# Mutating a nanobody against a cupin domain protein

The target is a Cupin 2 conserved barrel domain-containing protein from leotiomyceta, possibly a single domain of it: MSQDEAERKVREWGFNSVFTWTDRPNAHYPPHTHAGLTTHLILQGSLTLTYPDDEEPTKLVCGPGFRLDVDAHRRHEVWIGESGCTYVIGE

The starting binder is a nanobody, numbered sequentially along its chain: QVQLQESGGGLVQAGGSLRLSCVASGRSLSDFLMVWFRQAPGKERKFVAAILDDGTSYAESVKGRFTISRDNAKNTVHLQMNSLKPEDTAVYYCHSLLLLSSEGYWGKGTQVTVSS

All structures and binding outcomes here are computed predictions, not laboratory measurements.

Step 1. L100->F, in the binder's CDR3, is predicted to be helpful. The leucine sits in a largely hydrophobic pocket lined by the target's Y29, H40, L47, V78 and Y87, and its backbone hydrogen-bonds to the target's H76. Phenylalanine keeps all of this and also reaches the target's L68, probably because the larger, flat ring fills the pocket better. This becomes the best design so far.

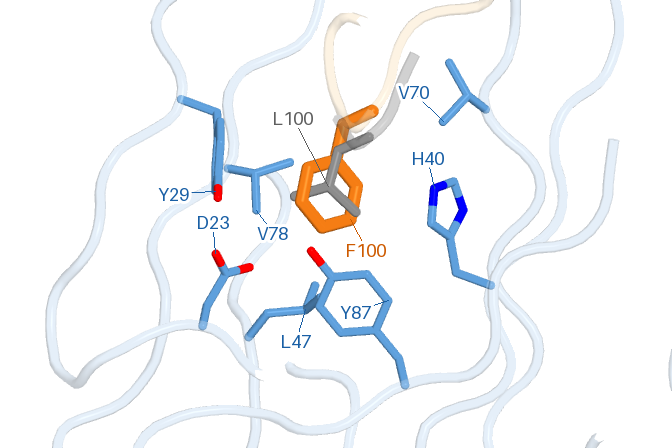
L100->F beside Y29, H40, L47, V78 and Y87, with the old side chain gray, the new one orange and the target's residues blue. Here and below, any dashes link polar atoms that lie close in one sampled model; a bond that most other predictions lack is treated as absent in the text.

Step 2. Together, L33->P in CDR1, L52->K in CDR2, and L98->R and S102->G in CDR3 rank far lower than the best design so far. Proline loses the leucine's contacts with the target's F19 and W21, and glycine gives up hydrogen bonds to the backbone of the target's A35 and G36. The binder's K52 and R98 keep their predecessors' partners. Uncovering the two aromatic rings is a plausible cost, but no single mutation can be blamed. All are dropped.

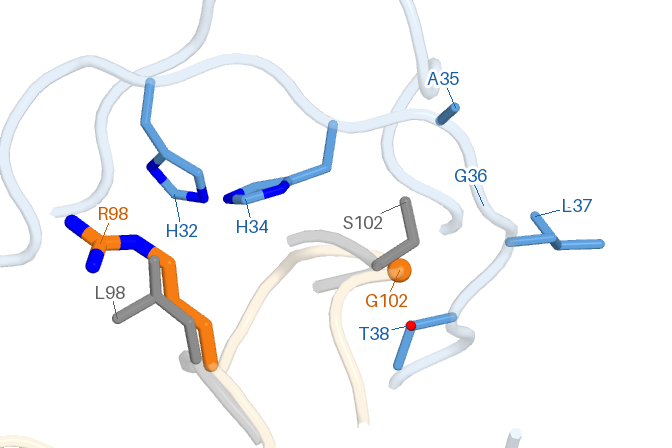
S102->G and L98->R near the target's H32, H34, A35, G36 and T38.

Step 3. A50->H in CDR2 with F100->V is predicted to be very harmful, and neither is kept. The variant cannot be placed reliably on the target, so its contacts are unknown. Histidine may crowd the target's W21, which the small alanine touches, and valine may be too short for the pocket.

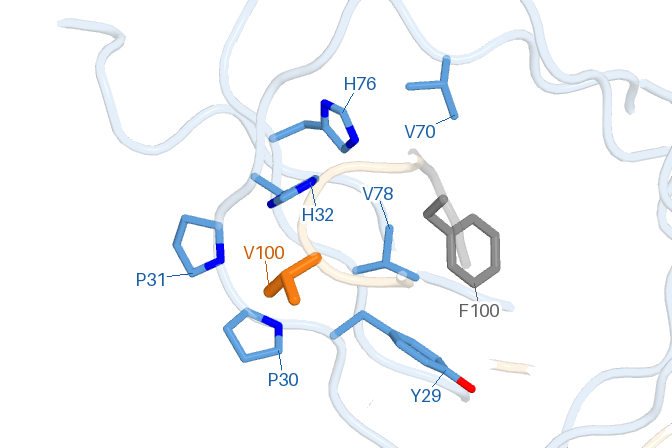
F100->V, with the variant laid onto the earlier design's pose, near the target's Y29, H32, H76 and V78.

Step 4. On its own, L52->I ranks lower and is discarded. The binder's leucine touches both W21 and Y29 of the target, whereas isoleucine touches only W21. The two are similarly hydrophobic, so shape is the likely difference: isoleucine branches next to the backbone and seems less able to span both rings.

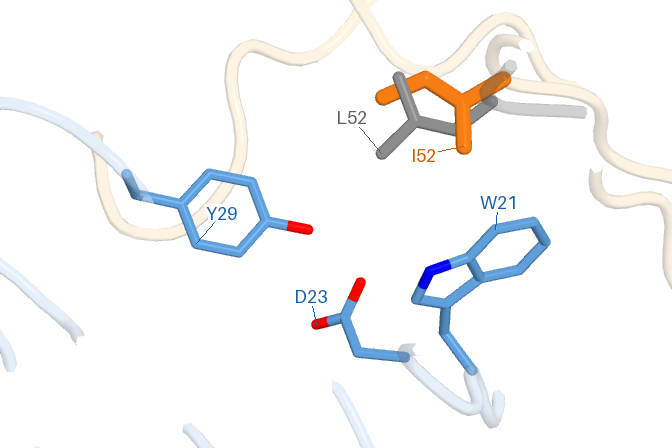
L52->I beside the target's W21, D23 and Y29.

Step 5. S101->P in CDR3 is predicted to be harmless, with no gain. The serine touches the target's H32 and H34 and makes a backbone hydrogen bond to its T38. Proline, which has no backbone NH, loses that bond but adds contact with the target's T33, V70 and H76. The binder's neighbouring S102 also loses its hydrogen bonds. Added packing may offset the lost bonds, and serine stays.

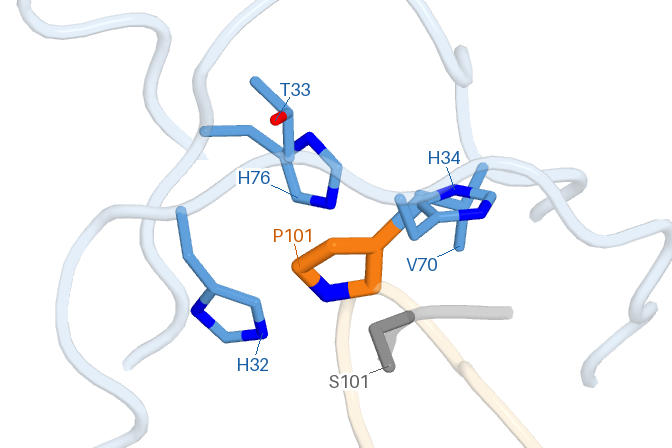
S101->P among the target's H32, T33, H34, V70 and H76.

Step 6. The design ranks far lower with L33->S and the CDR2 mutation D54->Y. Serine only grazes the target's F19 and leaves W21 altogether. Tyrosine finds no lasting partner, though the aspartate only brushed the target's R24. As in step 2, losing hydrophobic cover at binder position 33 is a likely cause, but it is not tested alone. Both mutations are dropped.

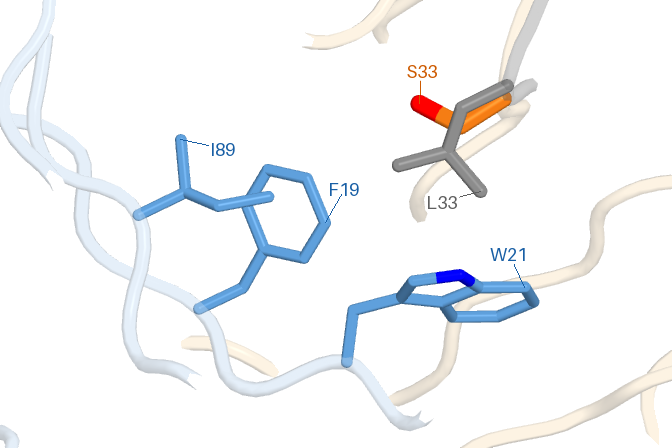
L33->S near the target's F19, W21 and I89.

Step 7. Pairing L33->W with G55->Y in CDR2 is predicted to be harmful. Tryptophan keeps the target's F19 and W21 and adds I89, while tyrosine lies against the target's W21 and R24 and hydrogen-bonds to the latter. Elsewhere, however, the binder's H95, L98 and F100 lose some packing, and its K46 comes near the target's like-charged R11. The bulky rings may shift the whole binder, so new local contacts need not mean a better fit. Neither is kept.

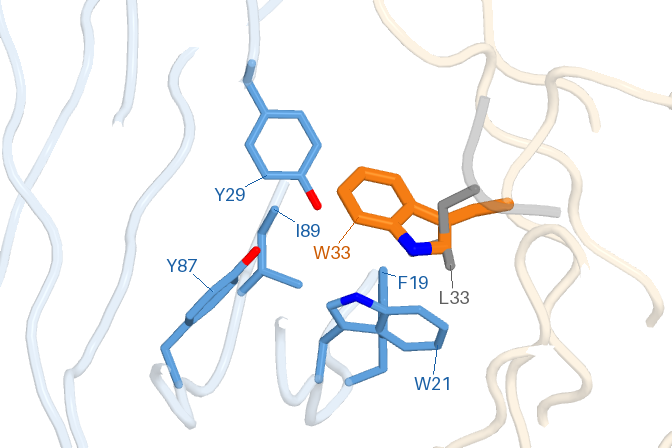
L33->W beside the target's F19, W21 and I89.

Step 8. D53->Y in CDR2 and E103->T in CDR3 leave the ranking about level and are not adopted. The aspartate's salt bridge to the target's R24 gives way to a glancing tyrosine contact, and threonine loses the glutamate's faint touch on the target's H32. The salt bridge therefore looks dispensable, as charge pairs exposed to water often are.

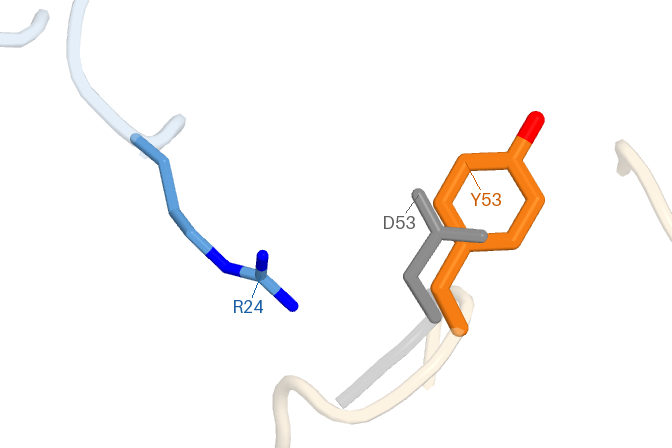
D53->Y beside the target's R24.

Step 9. With L52->K and G55->L, the design ranks higher. Lysine touches the target's W21 and Y29 just as leucine did, presumably through the long hydrocarbon part of its side chain. The new L55 rests against the target's W21 and R24, where glycine only skimmed W21. The binder's F100 also reaches the target's I80, and its S102 gains hydrogen bonds to the target's H34. Filling the space at position 55 is an attractive explanation, though the mutations are not separated. Both are carried forward.

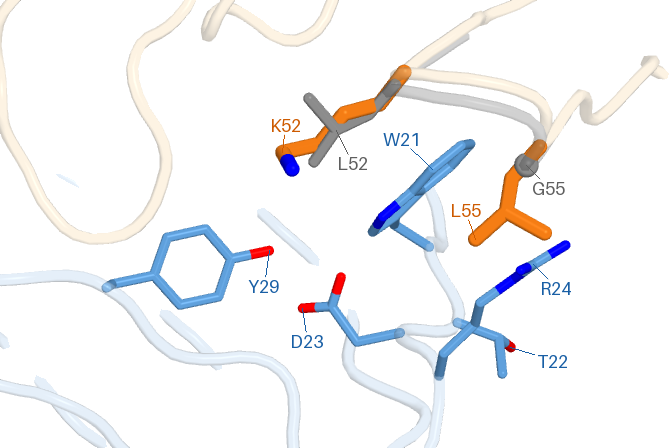
L52->K and G55->L beside the target's W21, R24 and Y29.

Step 10. L33->E combined with L99->S in CDR3 is predicted to be harmful. Glutamate still touches the target's W21 but loses F19. Serine keeps the target's Y29 and gains a hydrogen bond to its Y87, while the binder's K52 slips off Y29. Polar side chains probably suit this aromatic surface less well than the leucines, which both stay.

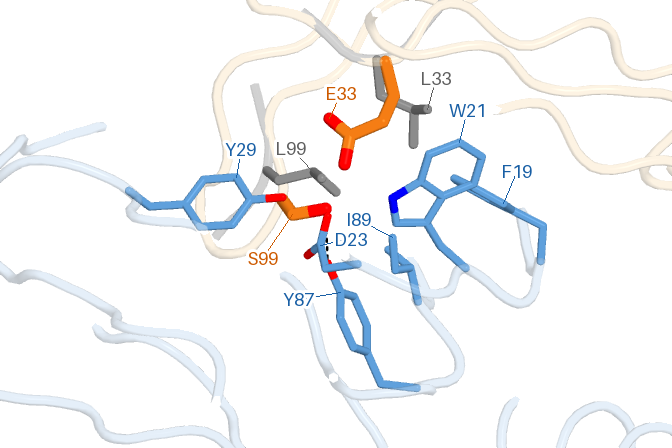
L99->S and L33->E near the target's F19, W21, Y29 and Y87.

Step 11. F100->L, which restores the starting residue, ranks lower. Leucine still occupies the pocket and even adds a backbone hydrogen bond to the target's H32, but it falls short of the target's L68 and I80. Like step 1, this isolates the position, and both comparisons suggest that the pocket favors the larger ring. F100 is retained.

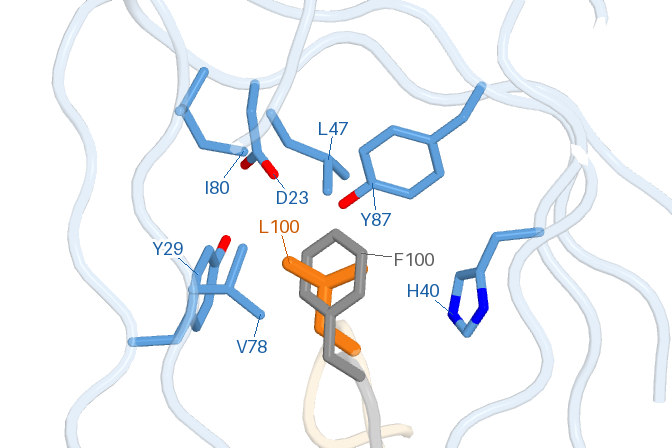
F100->L among the target's Y29, H40, L47, V78, I80 and Y87.

Step 12. The CDR1 mutation S28->N is predicted to be harmless but no improvement, and it is not adopted. Neither serine nor asparagine holds a contact with the target, so there is probably little to gain or lose.

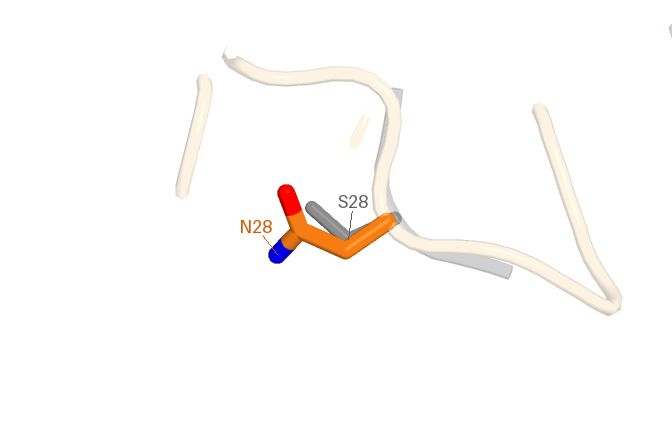
S28->N, with no target residue close enough to be drawn.

Step 13. L33->I, D54->G, S102->G and the CDR3 mutation G104->S are together predicted to be helpful. Isoleucine preserves the hydrophobic contact with the target's F19 and W21. G54 gives up a salt bridge that the aspartate makes to the target's R24 in the best design so far. G102 gives up hydrogen bonds to the target's H34 and A35, although the binder's S101 now bonds to H34 through its backbone. S104 adds a hydrogen bond to the target's E91, where glycine had no contact. That bond may contribute, and the new glycines may relax their loops, but the credit cannot be divided. All are carried forward.

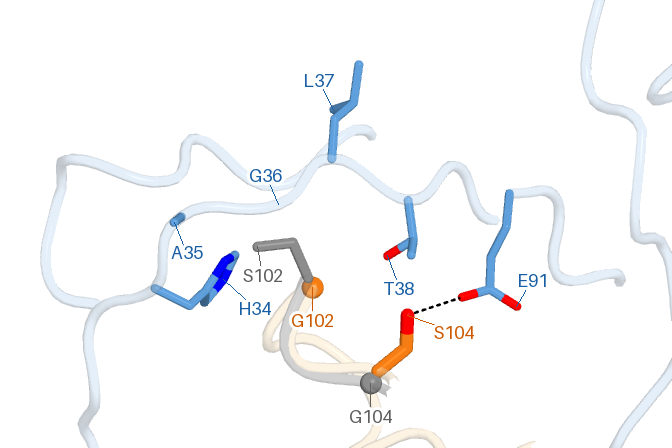
S102->G and G104->S near the target's H34, G36, T38 and E91.

Step 14. The ranking hardly moves with A50->P and L55->I. Proline keeps the target's W21 and adds F19, and isoleucine takes over the leucine's contacts with the target's W21 and R24. Meanwhile the binder's K52 loses the target's Y29, and its S57 loses W21. Gains and losses appear to cancel, and the best design so far stands.

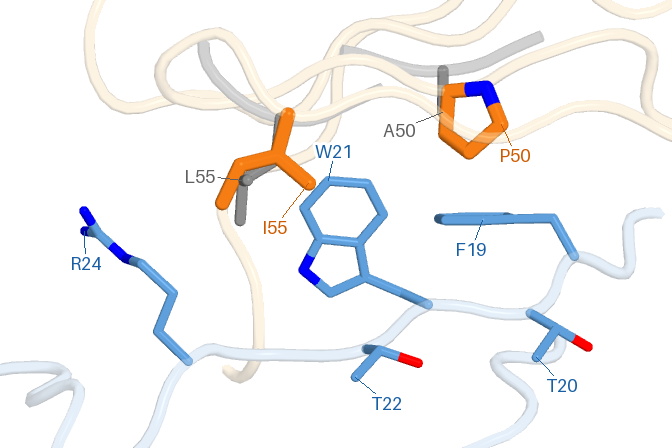
L55->I and A50->P beside the target's F19, W21 and R24.

Step 15. G54->D, L55->G, F100->L and G102->S, all returns to starting residues, rank lower as a group. The aspartate finds no stable partner, and glycine loses most of the leucine's contact with the target's W21 and R24. L100 misses the target's L47 and L68, while S102 regains hydrogen bonds to the target's H34 and G36. Step 11 makes F100->L a likely contributor, and the restored bonds do not appear to compensate. None is kept.

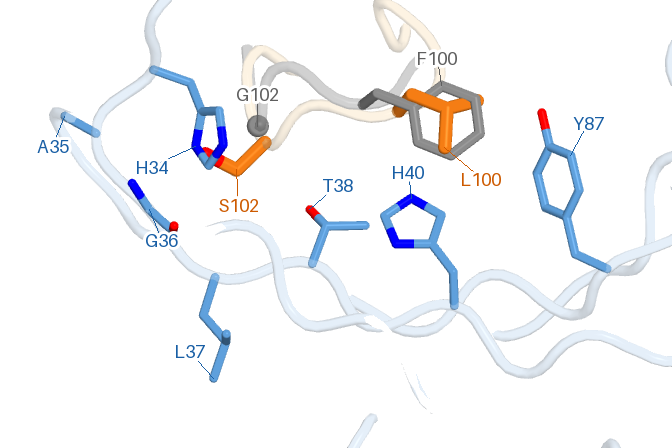
F100->L and G102->S near the target's H34, G36, H40 and Y87.

Step 16. I33->L with S101->A is predicted to be harmless, without improving the design. Leucine covers the target's F19 and W21 as isoleucine does. Alanine keeps the target's H32 but loses both the packing and the backbone hydrogen bond with its H34, which suggests that these contacts matter little. Neither mutation is adopted.

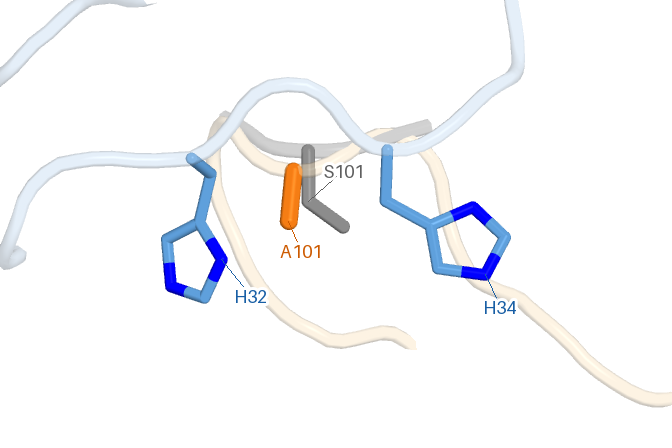
S101->A beside the target's H32 and H34.

The best design overall comes from step 13 and carries L33->I, L52->K, D54->G, G55->L, L100->F, S102->G and G104->S. It ranks far higher than the start, and its interface is predicted with confidence.

Its sequence is: QVQLQESGGGLVQAGGSLRLSCVASGRSLSDFIMVWFRQAPGKERKFVAAIKDGLTSYAESVKGRFTISRDNAKNTVHLQMNSLKPEDTAVYYCHSLLLFSGESYWGKGTQVTVSS

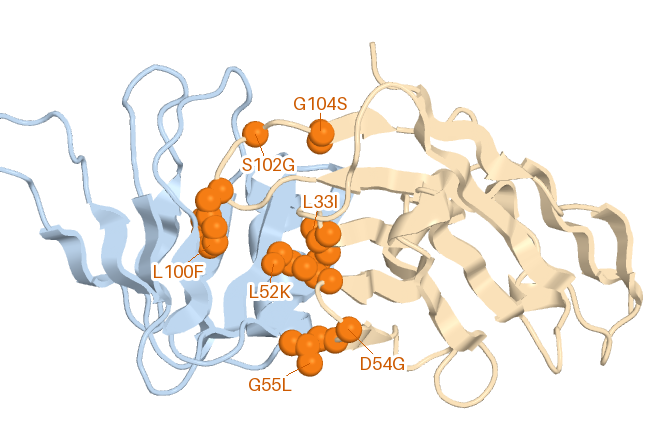
The whole final complex, with the target pale blue, the binder pale orange and the side chains that differ from the start as orange spheres.

Against this target, the predictions favor a good hydrophobic fit in two places. One is the pocket formed by the target's Y29, H40, L47, L68, V78 and Y87, which prefers phenylalanine to leucine at binder position 100. This is the best-supported preference. The other is the aromatic patch at the target's F19 and W21. Here the predictions favor leucine or isoleucine at binder positions 33 and 55, a compact alanine or proline at 50, and lysine or leucine at 52 to reach the target's Y29 as well. The binder's V35, F37, F47 and L97 also cover F19, though they were never varied.

Polar contacts complete the modelled interface: the binder's H95 and S104 hydrogen-bond to the target's E91, and its E44 pairs with the target's R11. Their individual worth is untested. Salt bridges to the target's R24 and hydrogen bonds from binder position 102 appear expendable, and position 101 tolerates serine, alanine or proline.

The predictions argue against shrinking the binder's F100 or placing isoleucine at 52. With less certainty, because these came with other mutations, they also disfavor proline, polar residues or tryptophan at 33, histidine at 50, tyrosine at 55 and serine at 99.